Target, a DUF2622 domain-containing protein from Erwiniaceae: MADFTVRVELHDATSQDYENLHQVMTSSGFQRSIISTEGIRYNLPEAEYDFSSESLGLESVLDKAIALVNSITNNRSIFITQSKGRMWVGLKKSA

Starting nanobody, numbered sequentially along its chain: DVQLVESGGGLVQPGGSLRLSCAASESLSSINNLAWYRQGPGEQRELVAVITSSGSTVYADSVKGRFTISRDNAKNMVYLLMSNLRPEDTAVYYCNRNVRAPWGQGTQVTVSS

Predicted complex (target, then binder):
Amino acid sequence: MADFTVRVELHDATSQDYENLHQVMTSSGFQRSIISTEGIRYNLPEAEYDFSSESLGLESVLDKAIALVNSITNNRSIFITQSKGRMWVGLKKSA
Amino acid sequence: DVQLVESGGGLVQPGGSLRLSCAASESLSSINNLAWYRQGPGEQRELVAVITSSGSTVYADSVKGRFTISRDNAKNMVYLLMSNLRPEDTAVYYCNRNVRAPWGQGTQVTVSS
């Protein structure tokens, strides 16, 4: 199981563009939240997503993200990291 | 500007299949992303599937394994093959390159016994 953190920035975007972004990303397995080792779900910062796969590598996950984000706009930046661990401060628990 | 016209919708029983077609007014070879979206009764429009110019595909989790998007650049066509249809797939289906481009009329798919 590999974990990936994806950050997306839309350029010249409206709040509706970001709402559309969140919907397309979550519909394809890019979650706006993350689960701690204790099983508690926390909300990630805006336009950050958690994605897990047993089979896809970094380039394949990036290609997936590019296709999804391009369904909103091509005027964007995408940054992806394959995570070896995740830690945080100040994230809120999901409702 | 490229105009995209959807067709192929209809009434089908649960478990059935349909193939939707999207005809482009211009060459698809200059268009990277092509996608199918759908809007069910009282729902917001949602992404169903994306296909890129290189042939890579991405599917919404709700349709993965049941729907197949394809493109034929020589015919200027995009297709959505829908299999094992369920009542929740009932929607107007739209073909578009992104959510900012003008929407076509769509094609109605109704899955009912």

All structures and binding effects described here were computed, and only experiments could confirm them.

## Candidate 1: positions 98 and 100

Asn98Met + Arg100Met ranked far lower than the starting nanobody, the first working design. In the binder's CDR3, Asn98 had rested against target Ser71 and Ile72, while Arg100 formed a salt bridge with target Asp17 and a hydrogen bond with Thr73. The variant could not be placed reliably on the target. Methionine has no charge to pair with Asp17, a plausible cause, although the two replacements could not be judged separately.

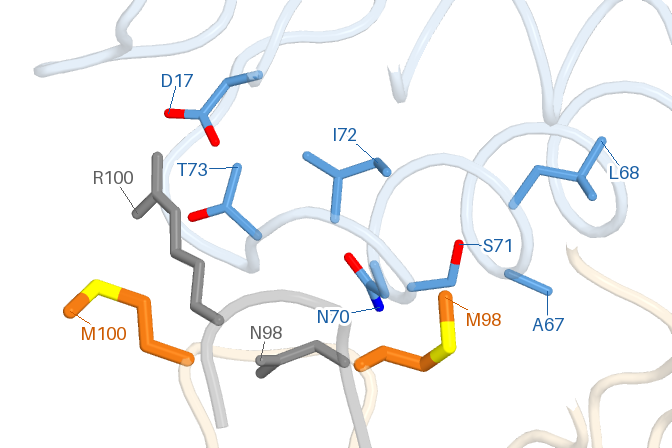
Asn98Met + Arg100Met is overlaid on the earlier pose near target Asp17, Ser71, Ile72 and Thr73, with old side chains gray, new ones orange and target residues blue. Each close-up shows one of several predicted models, with close polar atoms joined by dashes; the description keeps to bonds found in a majority of the models.

## Candidate 2: position 50

Val50Arg was strongly disfavored by the calculation. Val50, in CDR2, had sat against Ala67 on a target helix, and with arginine no dependable binding arrangement emerged. Alanine offers only a methyl group, so a long, charged side chain probably found neither room nor a polar partner there.

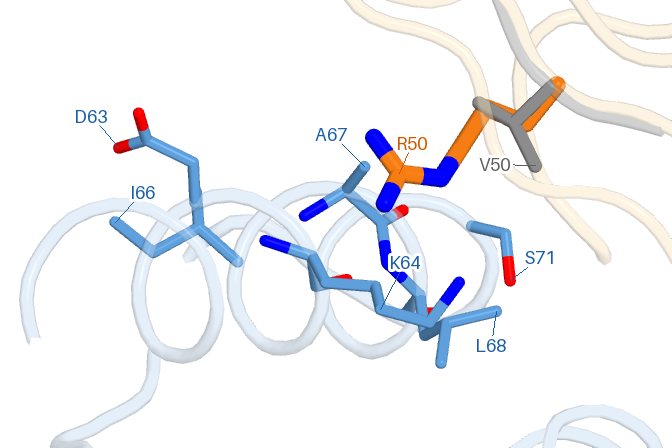
Val50Arg is overlaid on the earlier pose beside target Asp63, Lys64, Ala67 and Leu68.

## Candidate 3: positions 98 and 99

With Asn98Arg + Val99Leu, predicted binding was greatly reduced. Both original CDR3 residues had touched target Ile72, and the backbone of Val99 was hydrogen-bonded to that of target Ser71. The variant's position on the target was uncertain. Backbone pairing requires a close approach, which either larger side chain might have obstructed.

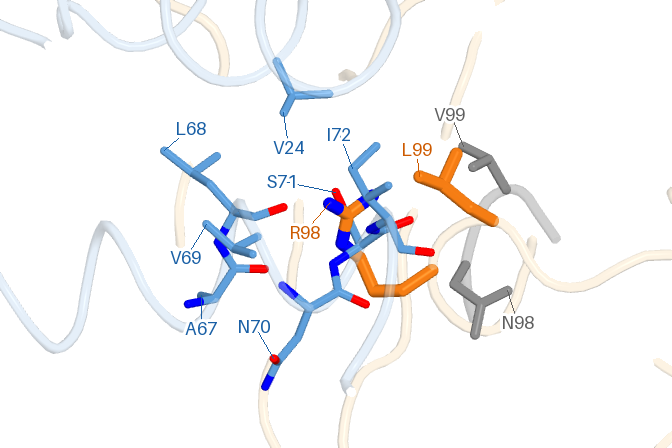
Asn98Arg + Val99Leu is overlaid on the earlier pose near target Asn70, Ser71 and Ile72.

## Candidate 4: position 50

Val50Ile was predicted to stabilize the complex and became the working design. Valine had reached only target Ala67, whereas isoleucine touched both Ala67 and Leu68. Isoleucine keeps valine's branched, nonpolar character and adds one carbon. That small extension likely covered more of this hydrophobic patch without crowding it.

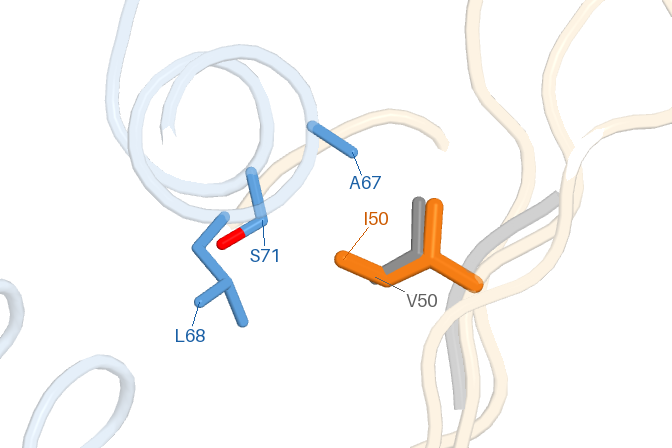
Val50Ile is shown with target Ala67, Leu68 and Ser71.

## Candidate 5: position 50

Ile50Thr was predicted to bind far worse than the working design. In place of isoleucine's contacts with target Ala67 and Leu68, the model offered no trustworthy interface. Threonine is nearly the same shape as the original valine but carries a hydroxyl, which is costly to bury without a partner. Taken with arginine and isoleucine, it suggested that this site needed nonpolar chemistry as well as a suitable size.

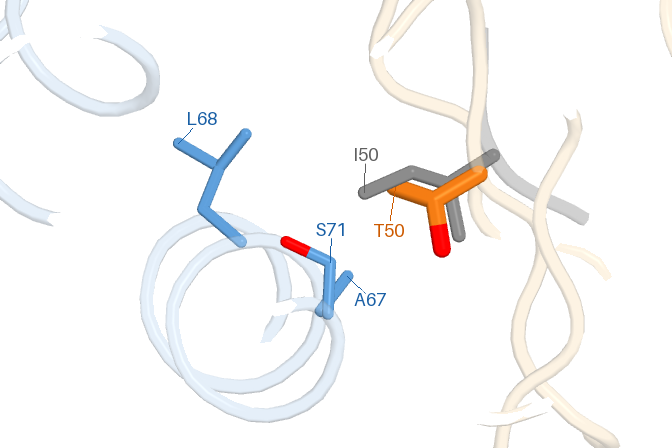
Ile50Thr is shown with target Ala67, Leu68 and Ser71.

## Candidate 6: position 28

Leu28Ile left predicted binding essentially unchanged and was not kept. Neither side chain at this CDR1 position made lasting contact with the target. Exchanging one nonpolar isomer for another away from the interface would be expected to matter little.

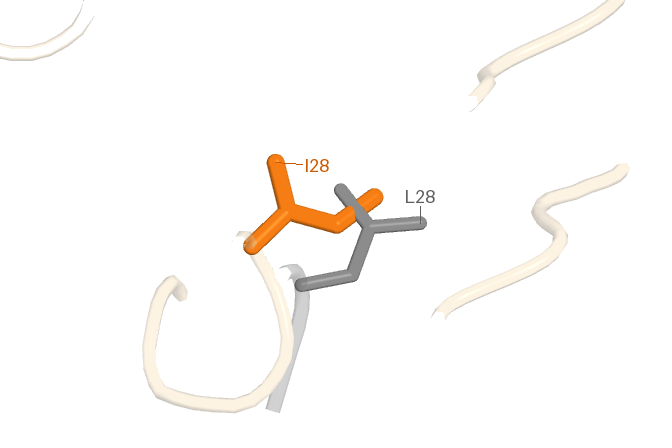
Leu28Ile is shown with no target residue close enough to be drawn.

## Candidate 7: positions 33 and 58

The calculation strongly disfavored Asn33Ser + Val58Asp. Asn33, in CDR1, had donated a hydrogen bond to the backbone of target Ala67, and Val58, in CDR2, had lain against target Lys64 and Leu68. No reliable complex was obtained for the variant. Serine may have been too short for the hydrogen bond, or aspartate may have placed a charge against hydrophobic Leu68. A nearby lysine does not by itself make a site suitable for an acid.

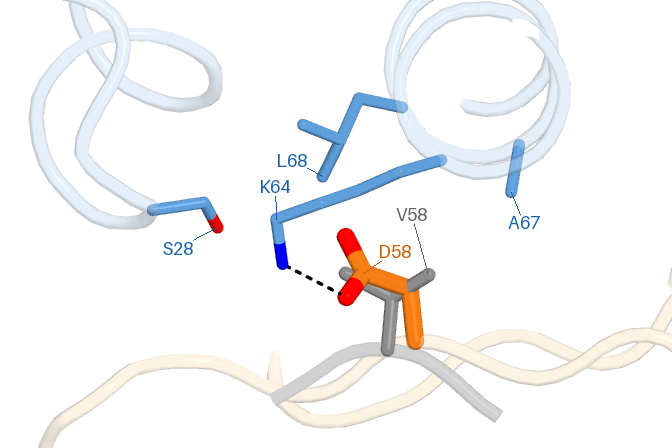
Val58Asp is shown with target Ser28, Lys64, Ala67 and Leu68.

## Candidate 8: position 99

Val99Asp ranked far lower. Valine had paired its backbone with target Ser71 and leaned its side chain on Ile72, but the aspartate variant had no well-defined placement. Aspartate can make the same backbone bond in principle, so the likelier problem was a carboxylate, which prefers water, facing a hydrocarbon side chain.

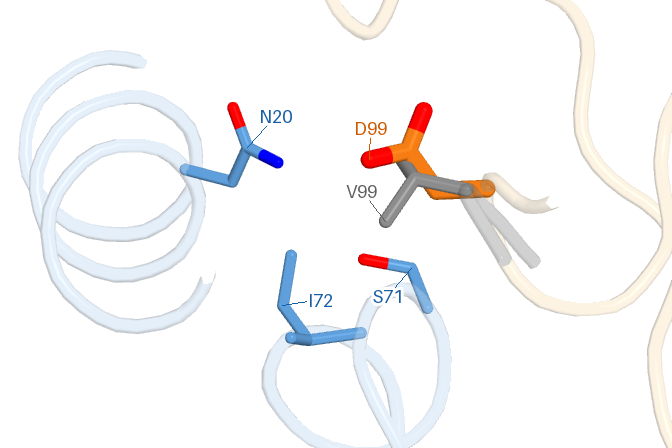
Val99Asp is overlaid on the earlier pose near target Asn20, Ser71 and Ile72.

## Candidate 9: positions 59 and 97

Tyr59Ser + Arg97Tyr was predicted to destabilize the complex severely. Tyr59, in CDR2, had used its backbone to hydrogen-bond with target Ser28, while Arg97, in CDR3, only grazed target Asn70. The model could not settle on how the variant would bind. The old contacts did not explain so large a loss, since serine retains the backbone groups and Arg97 contributed little directly.

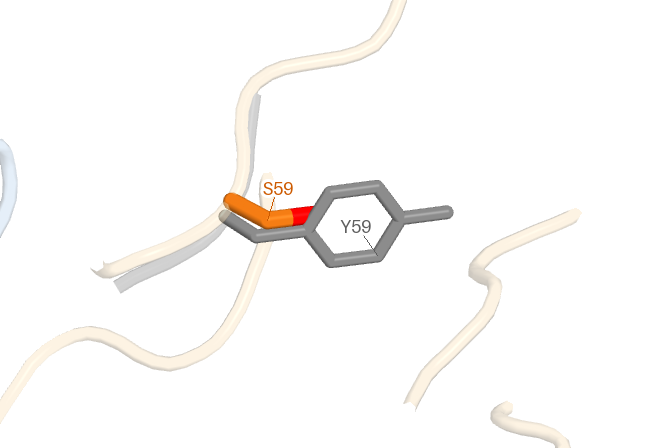
Tyr59Ser is shown with no target residue close enough to be drawn.

## Candidate 10: position 33

Predicted binding fell sharply with Asn33Arg. Asparagine's hydrogen bond to the backbone of target Ala67 gave way to an interface too uncertain to interpret. Arginine can also donate hydrogen bonds, but its length and charge may have been hard to accommodate so close to the helix.

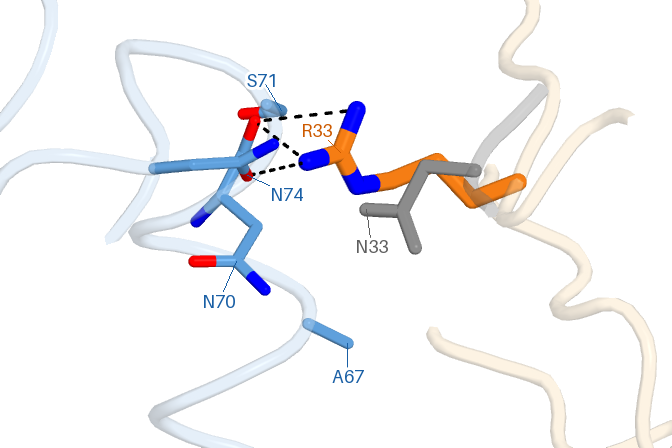
Asn33Arg is shown with target Ala67, Asn70, Ser71 and Asn74.

## Candidate 11: position 100

Arg100Gln ranked far below the working design. Arginine had linked target Asp17, in a helix, with Thr73, in a loop, and the glutamine variant could not be positioned with confidence. Glutamine can form hydrogen bonds, but it is shorter and cannot form a salt bridge. This single replacement showed that Arg100 mattered to the prediction, probably through its charge and reach.

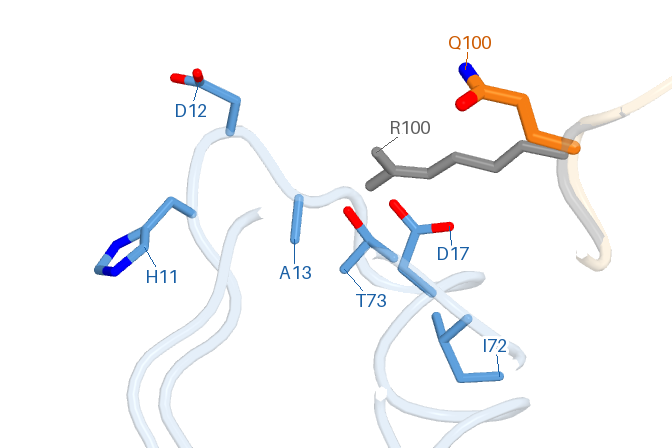
Arg100Gln is overlaid on the earlier pose near target Asp12, Asp17, Ile72 and Thr73.

## Candidate 12: positions 33 and 55

Asn33Gln + Gly55Leu was favored by the calculation, and both replacements joined the working design. Gln33 preserved the hydrogen bond to the backbone of target Ala67 and also nestled against Ala67 and Asn70. Position 55, in CDR2, had no persistent target contact as either glycine or leucine. Glutamine's extra reach might have helped, or leucine might have restricted the loop's flexibility, but this pair alone could not distinguish the two.

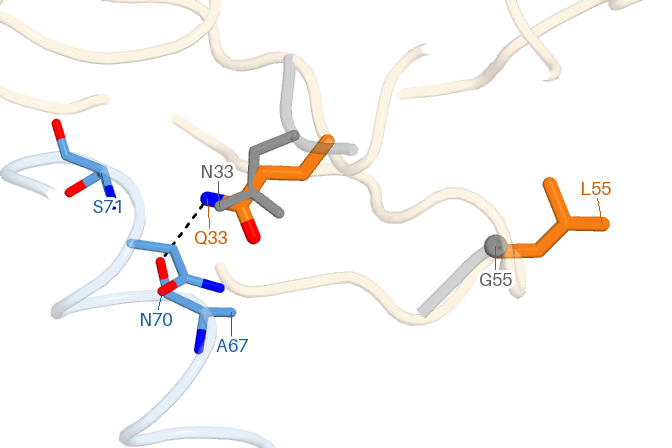
Asn33Gln + Gly55Leu is shown with target Ala67, Asn70 and Ser71.

## Candidate 13: position 97

Arg97Ser was predicted to bind much worse. Arg97 had only brushed target Asn70 and Ser71, yet without it no convincing complex was modelled. Such light contacts did not account for the result. The arginine may have supported the shape of CDR3, a reminder that a residue can matter while hardly touching the target.

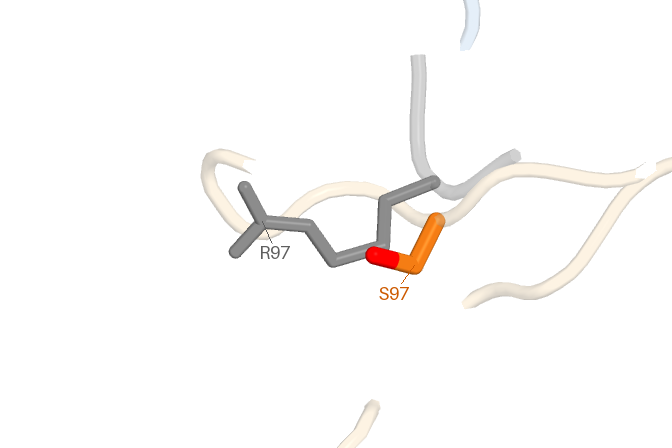
Arg97Ser is overlaid on the earlier pose, with no target residue close enough to be drawn.

## Candidate 14: position 56

Ser56Phe improved predicted binding and was carried into the working design. Serine at this CDR2 position had not engaged the target consistently, whereas the phenylalanine ring lay across target Asp63, Lys64 and Ala67. Charged residues have nonpolar carbons too, especially along the stem of lysine. The ring probably used that surface, together with the alanine methyl, to extend the interface along the helix.

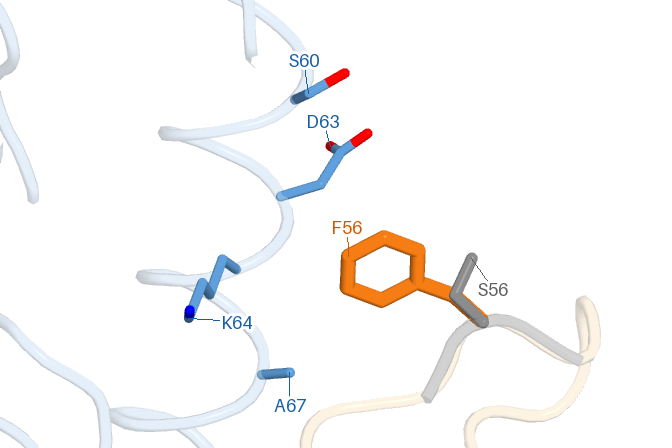
Ser56Phe is shown with target Ser60, Asp63, Lys64 and Ala67.

## Candidate 15: position 33

The reversion Gln33Asn ranked about level with the working design, which kept Gln33. Both amides hydrogen-bonded to the backbone of target Ala67 and touched Asn70. Elsewhere, binder Tyr37 lost its hydrogen bond to the backbone of target Ser71, at no evident cost. Either amide therefore seemed adequate. This hinted that Leu55 had contributed to the gain in candidate 12, although the addition of Phe56 made the comparison indirect.

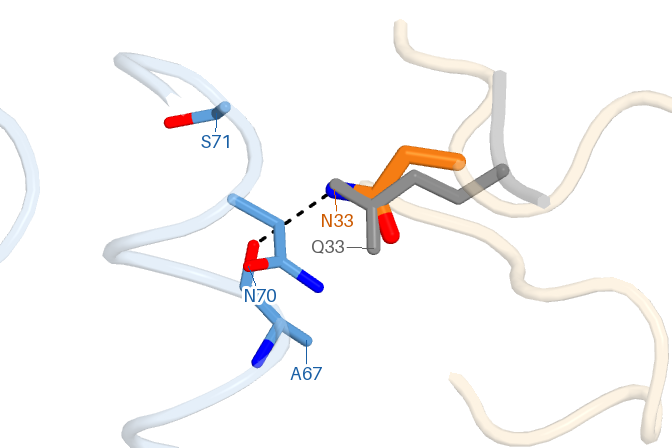
Gln33Asn is shown with target Ala67, Asn70 and Ser71.

## Candidate 16: positions 56 and 59

Phe56Asp + Tyr59Ser reduced predicted binding. Asp56 kept none of the ring's contacts with target Asp63, Lys64 and Ala67, and formed no steady salt bridge with the lysine. Ser59 maintained the backbone hydrogen bond to target Ser28. Losing the ring was thus the likelier cause, though serine's effect was not isolated. Because Ser59 was compatible with a defined complex here, Arg97Tyr also became the stronger suspect in candidate 9.

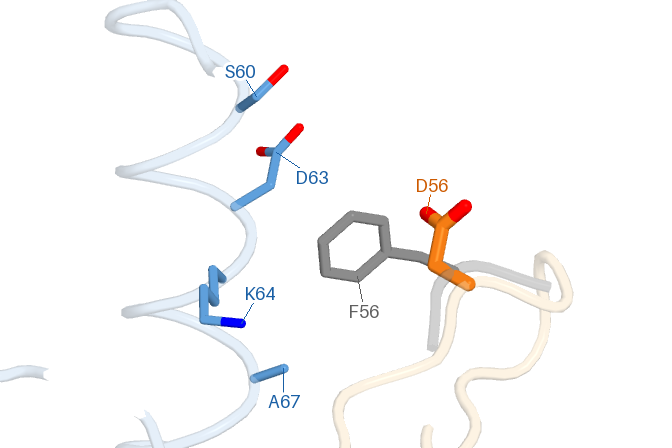
Phe56Asp is shown with target Ser60, Asp63, Lys64 and Ala67.

## Candidate 17: positions 56 and 58

Phe56Met + Val58Tyr was disfavored by the calculation. Methionine, though nonpolar, made no sustained contact where the ring had been. Tyr58 touched target Lys64 and Ala67, whereas valine had touched Lys64 and Leu68. Binder Gln33 also lost contact with target Asn70, and binder Tyr59 lost its backbone bond to target Ser28. The bulky tyrosine may have shifted the fit, or flexible methionine may have been a poor substitute for a flat ring.

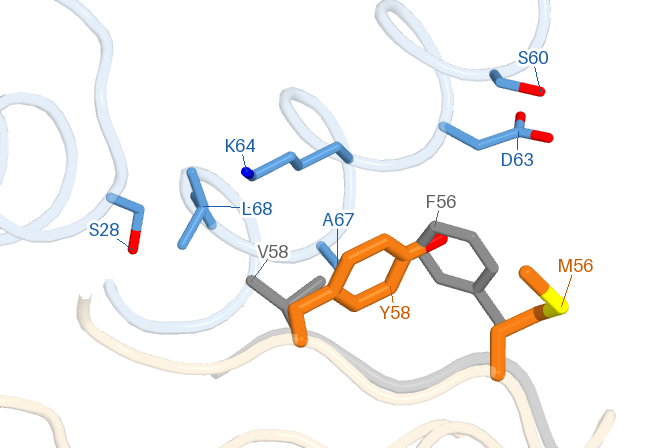
Phe56Met + Val58Tyr is shown with target Ser28, Asp63, Lys64, Ala67 and Leu68.

## Candidate 18: position 98

Predicted binding was about the same with Asn98Ser, so Asn98 stayed. Both side chains rested against target Ser71, suggesting that a small polar residue sufficed in this part of CDR3. The larger methionine and arginine had been tried only alongside other replacements, so the size limit remained uncertain.

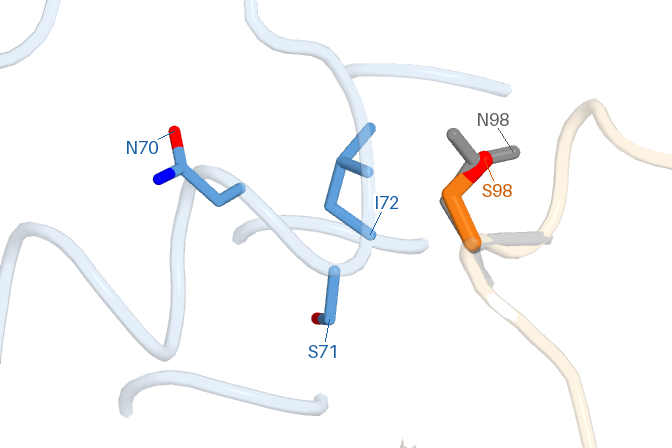
Asn98Ser is shown with target Asn70, Ser71 and Ile72.

## The final design and the target's preferences

The best design was candidate 14, which carried Asn33Gln + Val50Ile + Gly55Leu + Ser56Phe. It ranked far higher than the starting nanobody, and its predicted interface was of moderate confidence.

Final sequence: DVQLVESGGGLVQPGGSLRLSCAASESLSSINQLAWYRQGPGEQRELVAIITSSLFTVYADSVKGRFTISRDNAKNMVYLLMSNLRPEDTAVYYCNRNVRAPWGQGTQVTVSS

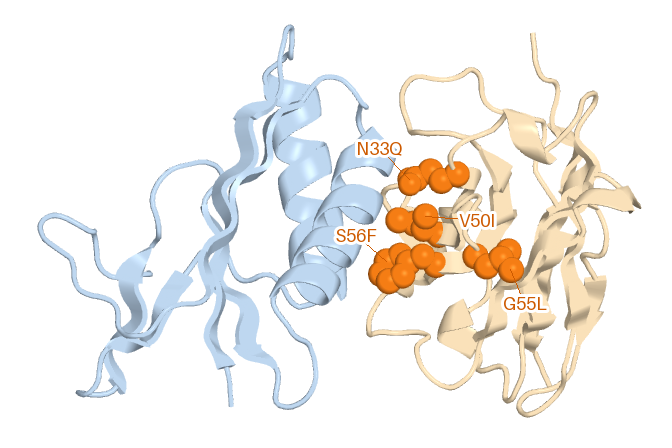
The final complex is shown with the target pale blue, the binder pale orange and side chains that differ from the start as orange spheres.

The predictions favored nonpolar coverage of the target helix around Ala67 and Leu68. On the binder, that meant isoleucine over valine at position 50, a phenylalanine ring at 56, and compact valine at 58, although replacements at 58 were never tested alone. Position 33 accepted either asparagine or glutamine as a neutral donor to the target's Ala67 backbone. Leu55 accompanied a gain without a clear interface role.

In CDR3, the calculation favored Val99 against target Ile72 and Arg100 paired with target Asp17, with a small polar residue at 98. It also favored keeping Arg97 despite its slight contact. Further support in the model came from binder Leu47 against target Val24, Tyr37 bonding to target Ser71, and the backbones of Tyr59 and Asp61 bonding to target Ser28 and Ser27, respectively.

The predictions argued against polar or charged side chains at binder position 50, an acid at 99, arginine at 33, and giving up the ring at 56 or either arginine at 97 and 100. Overall, they favored a binder that fits hydrophobic side chains closely against the helix, satisfies the target's backbone with well-placed hydrogen bonds, and directs a positive charge toward Asp17.